The target was a Cav p 2.0101-like lipocalin from Muridae, possibly one domain of the full protein: MEALWLALVFTWICSRSGSNGQLNVTQISGDWHTIAIAATEIDVITDDGLLKLFFRHLECSKQCKEIILTFYGEVDEECEKFEVKAQNRYLDWFTFTYSGDRYFKIKYVSSASMIIFGYYLKDELYSKYVFILLGKGNSVSEADQQKFTDAYNSIGMSKENVRYLLDKDICPK

The starting binder was a nanobody, numbered here sequentially along its chain rather than by an antibody scheme: QVQLQESGGGLVQAGGSLRLSCAASGSSLIPELMGWYRQAPGKQREFVAISLADDIKYAGSVKGRFTISRDNAKNTVYLQMNSLEPEDTAVYYCNVVYDDKVYWGQGTQVTVSA

The predicted pose of the binder on its target:
């Protein structure tokens, strides 16, 4: 009776441990490239959008209590490199400074893809949500693409809220 | 399924106070990110207050007058609004993140008369 219950509990815990708010350092650290971004307001990811970010590297430290983010931003139609430290603040949420306070969590990560869910304040007028699909290569699997689609659909975004940015990434490797 | 219900809106004279509540039901999960937003007639929805645990931010126009708080045991988010001004007239929306999903309430009207 208790042995069966413990087996069921352990199986349930193991099956969700990789996504249950505890981060896997070996899956997160490494080189990552922006594949697509979905945003509540499209202007933050088009043209000179503040969140049109071309990721290059994520590096965990302190067992991912801190993550160093390396990315290029678009400034006056030119690439500018940023290295910022994100700090874990509450549960699995991180904060960092980049033209204001930015908040994010890693919603999904595997050996091949990562989905970041972000929240930010623009000029203290609007709050925005963003999903960022990162990949190790030039594309992600159909299954991972579907996870990204499901994520942004869950908050009422549609494909009109999405920009695929790999072909727009002219920034240094 | 998480459902949000705002309450506490109404008509109040300038200088008055209201307390908005946003009760969440359908989940025992601890809310991660909680916030209040408002939309005045003819304007876009704007940020009022947001809480990530003890990290709290306010819009500049309400700082010092409004206070966001939460009661995790009741799964409820509050917005205490003091020193109300006619410019605070809007529909106020609660927003929370549970289990990596974003939820919005239906809104509650606040009207501040001169």
């Amino acid at each position: 009776m208790e042995a069966l219950w413990l087996a069921l509990v352990f199986t349930w815990i193991c099956s969700r441990s990789g996504s249950n708010g505890q981060l896997n350092v070996t899956q997160i650290s490494g080189d990552w490239h922006t594949i697509a971004i979905a945003a509540t307001e499209i202007d933050v990811i088009t043209d000179d959008g503040l969140l049109k970010l071309f990721f290059r590297h994520l590096e965990c430290s302190k067992q991912c209590k801190e993550i160093i983010l390396t990315f290029y931003g678009e400034v006056d139609e030119e690439c500018e490199k940023f290295e910022v430290k994100a700090q874990n603040r509450y549960l699995d949420w991180f904060t960092f400074t980049y033209s204001g306070d930015r908040y994010f969590k890693i919603k999904y990560v595997s050996s091949a893809s990562m989905i970041i869910f972000g929240y930010y304040l623009k000029d203290e007028l609007y709050s925005k949500y963003v999903f960022i699909l990162l990949g190790k290569g030039n594309s992600v699997s159909e299954a991972d693409q579907q996870k990204f689609t499901d994520a942004y659909n869950s908050i009422g975004m549609s494909k009109e809220n999405v920009r695929y940015l790999l072909d727009k990434d002219i920034c240094p490797k | 399924q998480v459902q949000l219900q705002e309450s506490g809106g109404g008509l109040v004279q300038a200088g008055g106070s209201l307390r908005l509540s946003c009760a969440a039901s359908g989940s025992s999960l601890i809310p991660e990110l909680m916030g209040w937003y408002r939309q005045a007639p003819g304007k876009q929805r704007e940020f009022v207050a947001i809480s990530l645990a003890d990290d709290i931010k306010y819009a500049g126009s309400v700082k010092g007058r409004f206070t966001i708080s939460r009661d995790n045991a009741k799964n409820t988010v509050y917005l205490q609004m003091n020193s109300l001004e006619p410019e605070d007239t809007a529909v106020y929306y609660c927003n929370v993140v549970y289990d990596d999903k974003v939820y919005w309430g239906q809104g509650t009207q606040v009207t501040v008369s001169a």

The site lay mainly on the target's β-strands, where the aromatic residues Y90, W93, Y103, F117, Y119 and Y129 were flanked by the charged D101, K105 and K107. All three binder CDRs reached this surface, as did the framework residues Y37 and F47. All structures and binding effects described here were computed estimates, which only experiment could confirm.

The predicted affinity of the first mutant, P31L, was an improvement over the starting design. Proline and leucine both only grazed target Y90 from CDR1, and leucine also brushed L91. Nearby, binder I30 replaced E32 against target L91, while in CDR3, D100 gained a salt bridge to target K107. Removing the rigid proline may have let CDR1 settle more favorably. This mutant became the running best.

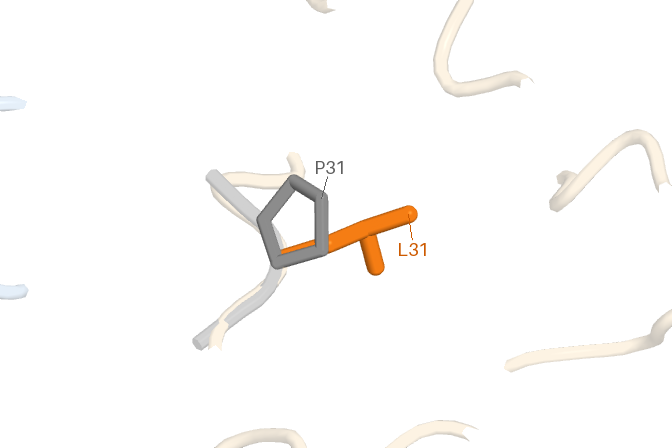
P31L, with the old binder overlaid on the new pose and no target residue near enough to draw; in the close-ups, old side chains are gray, new ones orange and target residues blue. The close-ups each come from a single predicted structure, whose polar contacts are dashed; the text follows the consensus of the predictions, so the two can differ.

The pair L52W+N95Y tended to worsen predicted binding severely. In CDR2, L52 had rested against target Y90, W93 and Y103, while N95 in CDR3 had only skimmed target Y129. The mutant could not be placed reliably on the target. Both swaps added bulk, so crowding was plausible, but neither could be blamed individually.

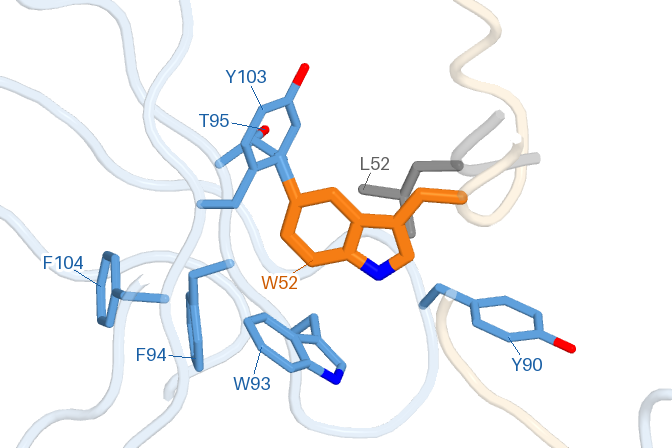
L52W among target Y90, W93, T95 and Y103.

With I30M, the binder was expected to hold the target much as before. Methionine lay against target L91 just as isoleucine had, suggesting that this CDR1 contact accepted either hydrophobic shape. The running best kept I30.

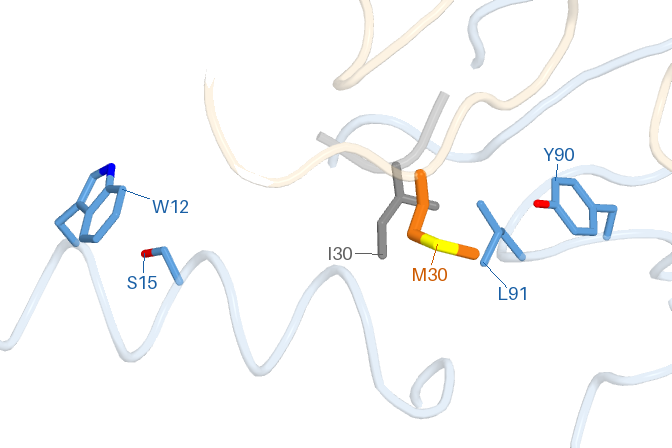
I30M beside target W12, S15, Y90 and L91.

As a variant of the running best, L33S+L52K was predicted to be a far weaker binder, and it had no dependable pose. The swaps removed the leucine that met target Y119 from CDR1 and the one that met Y90, W93 and Y103 from CDR2. A small polar group and a charged one were probably poor partners for these rings, although their effects were not separated.

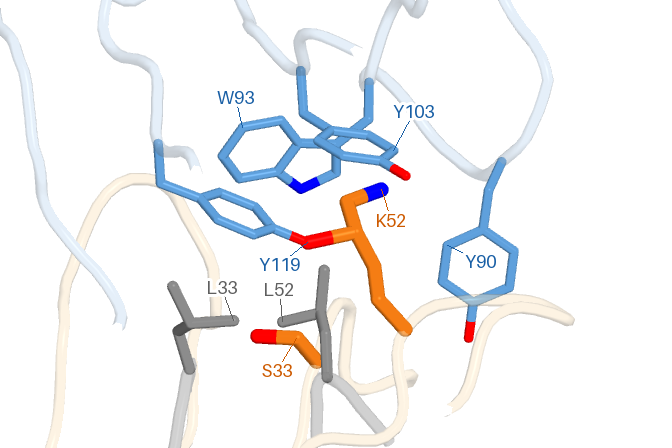
L33S+L52K with target Y90, W93, Y103 and Y119.

Computed affinity following L52A+A53P turned out much lower, again without a trustworthy pose. Alanine lacked the reach of leucine toward the target's aromatic cluster, while proline constrained the CDR2 backbone where A53 had touched target Y90. This mutant alone could not distinguish the two explanations.

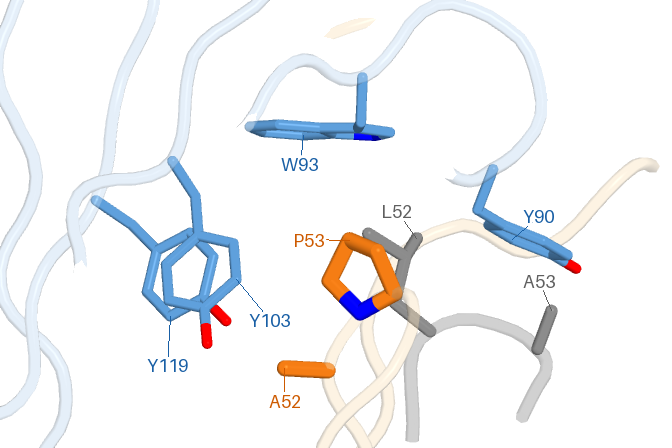
L52A+A53P near target Y90, W93, Y103 and Y119.

In the K57L mutant, the modelled interaction with the target was weakened. K57 in CDR2 had lain against target D101 and Y103 and formed a salt bridge with D101. No reliable pose emerged with leucine, which could supply hydrocarbon but not the charge that this acidic part of the site appeared to need.

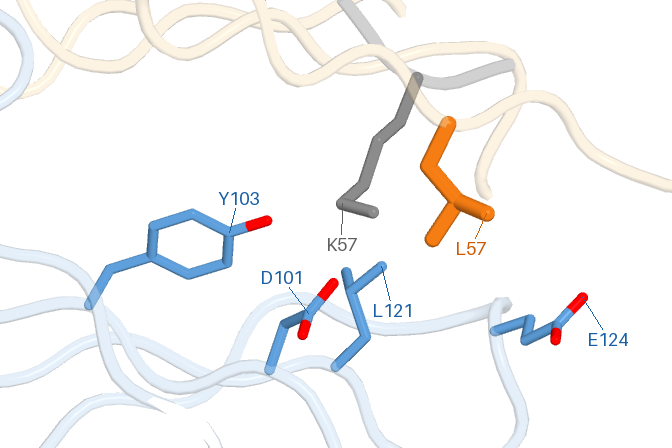
K57L with target D101, Y103, L121 and E124.

The affinity estimate for A53P alone showed no real departure from the running best. Proline extended the contact from target Y90 to W93 and Y103, but binder L52 left Y90 and W93 for Y119, so gains and losses may have cancelled. The swap was not retained, though its neutrality pointed to L52A as the likely liability in the earlier pair.

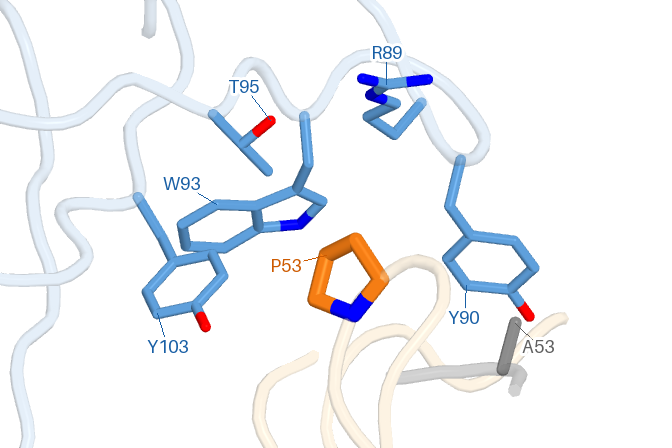
A53P near target R89, Y90, W93 and Y103, with the old binder overlaid on the new pose.

The swap L31M tended to leave predicted binding alone. Leucine had brushed target Y90 and L91, and methionine brushed only Y90. Such glancing contact offered little to distinguish them, and L31 stayed.

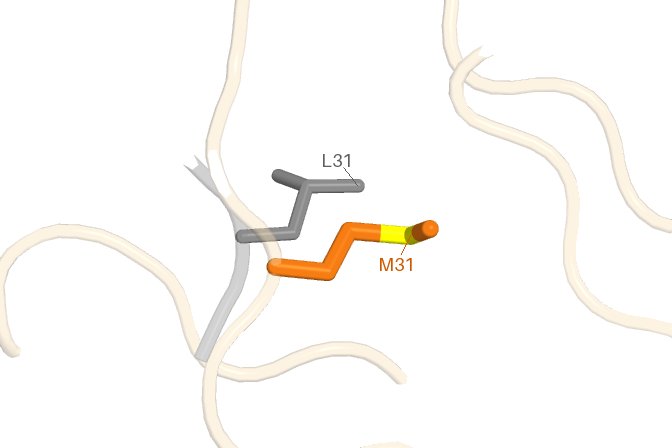
L31M, with no target residue close enough to be shown.

With L52F, the binder was predicted to bind less avidly. Leucine's contacts with target Y90, W93 and Y103 gave way to an uncertain pose. Because phenylalanine is also hydrophobic, the position appeared to depend on size and shape, with a flat ring fitting less well than a compact, branched chain.

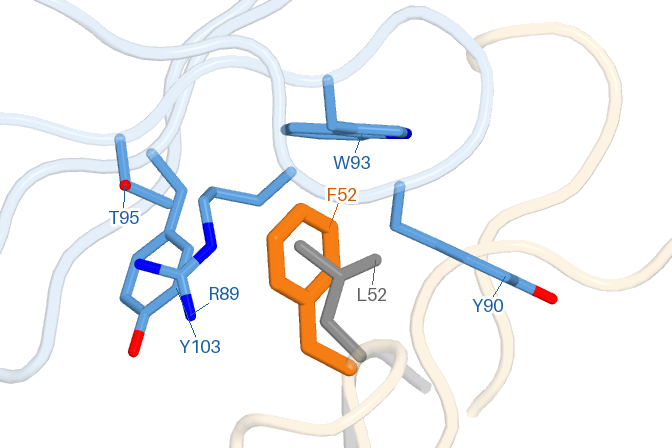
L52F among target R89, Y90, W93, T95 and Y103.

Relative to the running best, M34V was a stronger binder in the predictions. Neither residue made a lasting contact with the target from this CDR1 position, and a hydrogen bond from binder R70 to target Y90 was lost, so the contacts did not explain the gain. This position usually faces the nanobody core, making an indirect effect possible. The swap was carried forward.

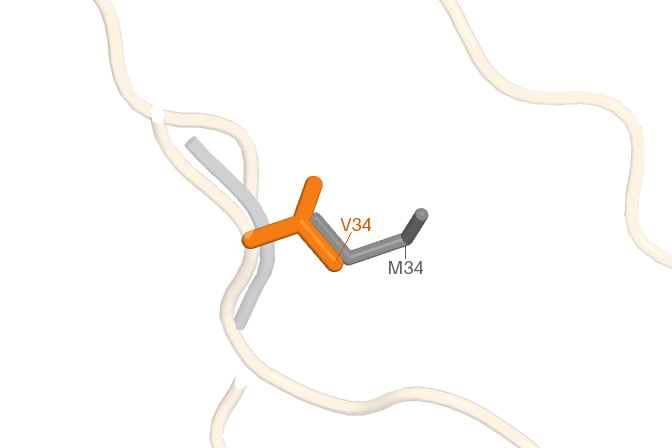
M34V, with no target residue within drawing range.

Predicted affinity following L52R was far lower, and no convincing pose was found. Arginine can stack on aromatic rings, but its long, charged side chain apparently could not stand in for leucine against target Y90, W93 and Y103.

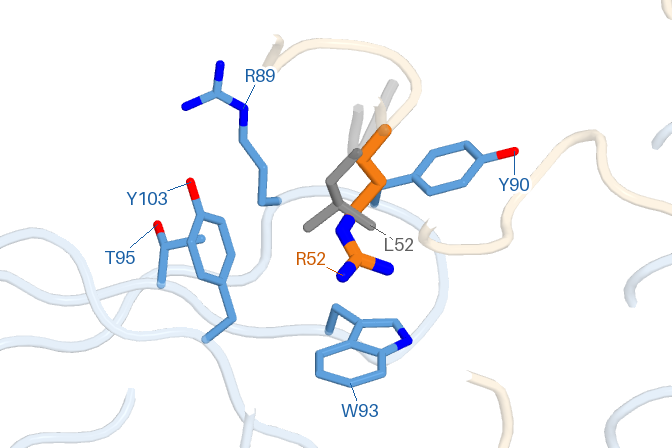
L52R with target R89, Y90, W93 and Y103, the mutant overlaid on the earlier design's pose.

In the D55N+I56L mutant, the computed interaction was strengthened. N55 kept the hydrogen bond that aspartate had made to target Y103, though not its packing, and position 56 made no steady contact with either side chain. Binder I50 gained contact with target Y103, and K57 with L121. Removing a negative charge from CDR2 may have helped near the acidic target D101, but the swaps were not tested apart. Both entered the running best.

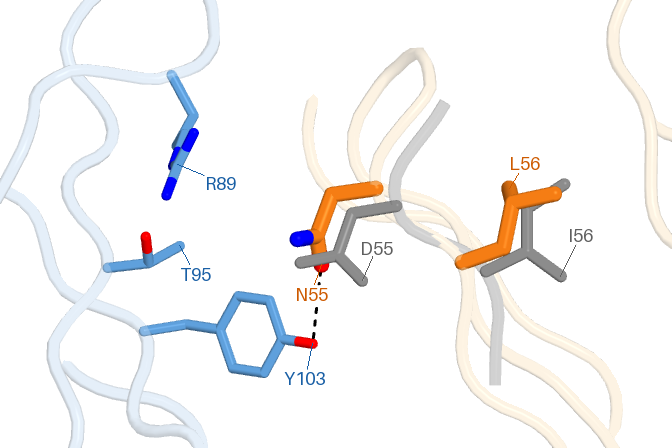
D55N+I56L near target R89, T95 and Y103.

The estimate for L33F+D100N marked a steep decline from the running best. F33 added target W93 and Y103 to leucine's contact with Y119, but binder I50 and N55 lost their contacts with Y103. In CDR3, N100 lay against target K105, K107 and F117 without the salt bridges that aspartate had made to both lysines. Lost charge pairing, crowding by the new ring, or both could have been responsible.

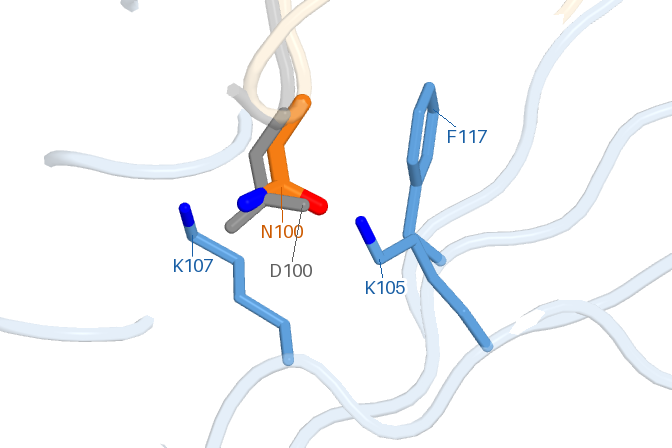
D100N beside target K105, K107 and F117.

The swap A53G tended to improve predicted binding. Glycine only grazed target Y90, on which alanine had packed, but framework R70 now lay against that tyrosine and hydrogen-bonded to it, while binder L31 lost its backbone hydrogen bond there. Removing the methyl group may have made room or relaxed the CDR2 turn. The running best took G53.

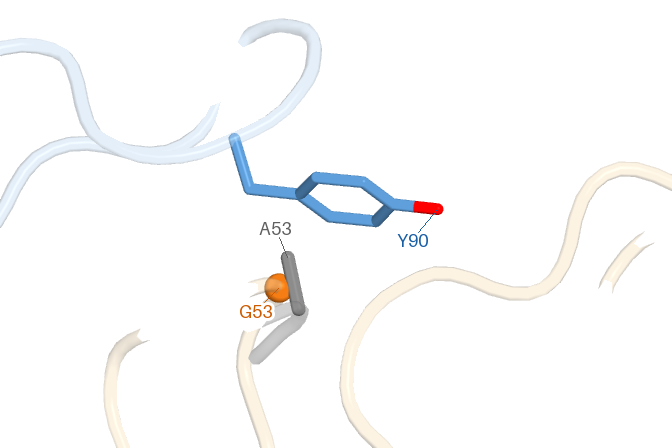
A53G next to target Y90.

With K101I, the binder was expected to bind about as well as before. Lysine at this CDR3 position had skimmed target I155, and isoleucine skimmed S154 and I155 on the same helix. Neither engaged it closely, which probably explained the indifference to charge. K101 was kept.

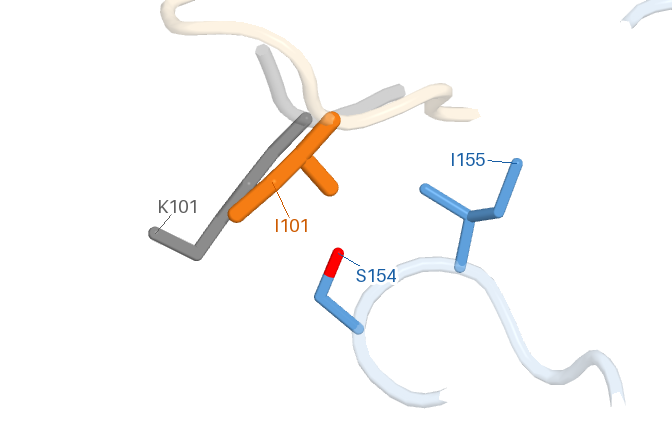
K101I near target S154 and I155.

Against the running best, I50L+V97I was modelled as a stronger binder. L50 in CDR2 preserved the contacts with target Y103 and Y119. In CDR3, valine had hardly reached target W93, F117 and Y129, whereas the longer I97 pressed against W93 and F117. Binder L33 also gained contact with Y103, although N95 lost its hydrogen bond to target Y129. Fuller packing on the aromatic surface was a plausible cause, and the swaps were adopted together without either being isolated.

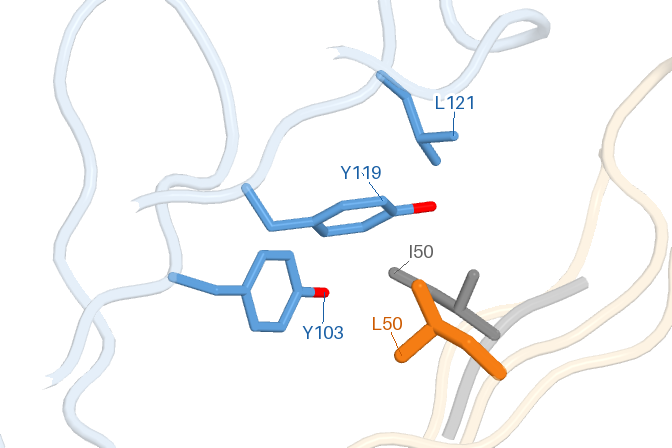
I50L with target Y103, Y119 and L121.

Computed affinity following L52W+K57S fell sharply. Tryptophan kept leucine's contacts with target R89 and Y90 but traded W93 for T95 and Y103, while binder L33 and L50 lost contact with Y103. Serine merely brushed Y103, giving up lysine's salt bridges to target D101 and E124 and its packing on L121. Both swaps altered positions that had already appeared sensitive, so either could have contributed.

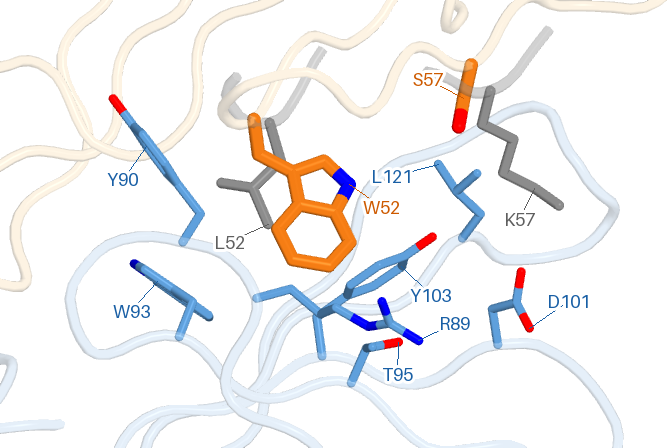
L52W+K57S among target R89, Y90, W93, D101, Y103 and L121.

The best design overall carried P31L+M34V+I50L+A53G+D55N+I56L+V97I and was predicted to bind far better than the start, with a confidently modelled interface: QVQLQESGGGLVQAGGSLRLSCAASGSSLILELVGWYRQAPGKQREFVALSLGDNLKYAGSVKGRFTISRDNAKNTVYLQMNSLEPEDTAVYYCNVIYDDKVYWGQGTQVTVSA

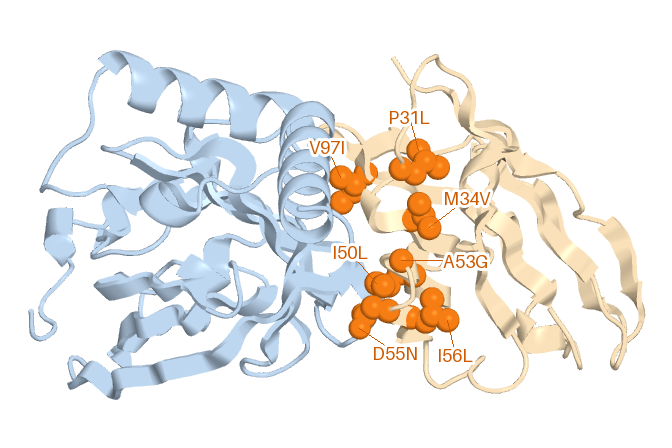
The whole final complex, with the target in pale blue, the binder in pale orange and side chains that differ from the start as orange spheres.

The predictions favored a binder that covered the target's aromatic strands with medium-sized aliphatic side chains: L33 and L50 on Y103 and Y119, L52 on R89, Y90 and W93, and I97 on W93 and F117. Complementary charges bordered this patch, with binder K57 paired to target D101 and E124, and binder D100 and E32 to target K105, D100 also reaching K107. Framework Y37 hydrogen-bonded to target Y119 and S127, and F47 covered L121 and L125, although neither binder position was varied. Leucine or methionine suited binder position 31, valine position 34 and glycine position 53, while positions 30 and 101 tolerated the alternatives tried. The clearest changes to avoid were replacing L52, where every substitute accompanied weaker predicted binding, and removing the positive charge at 57. Replacing L33 or neutralizing D100 also looked unfavorable, but that evidence came only from paired swaps.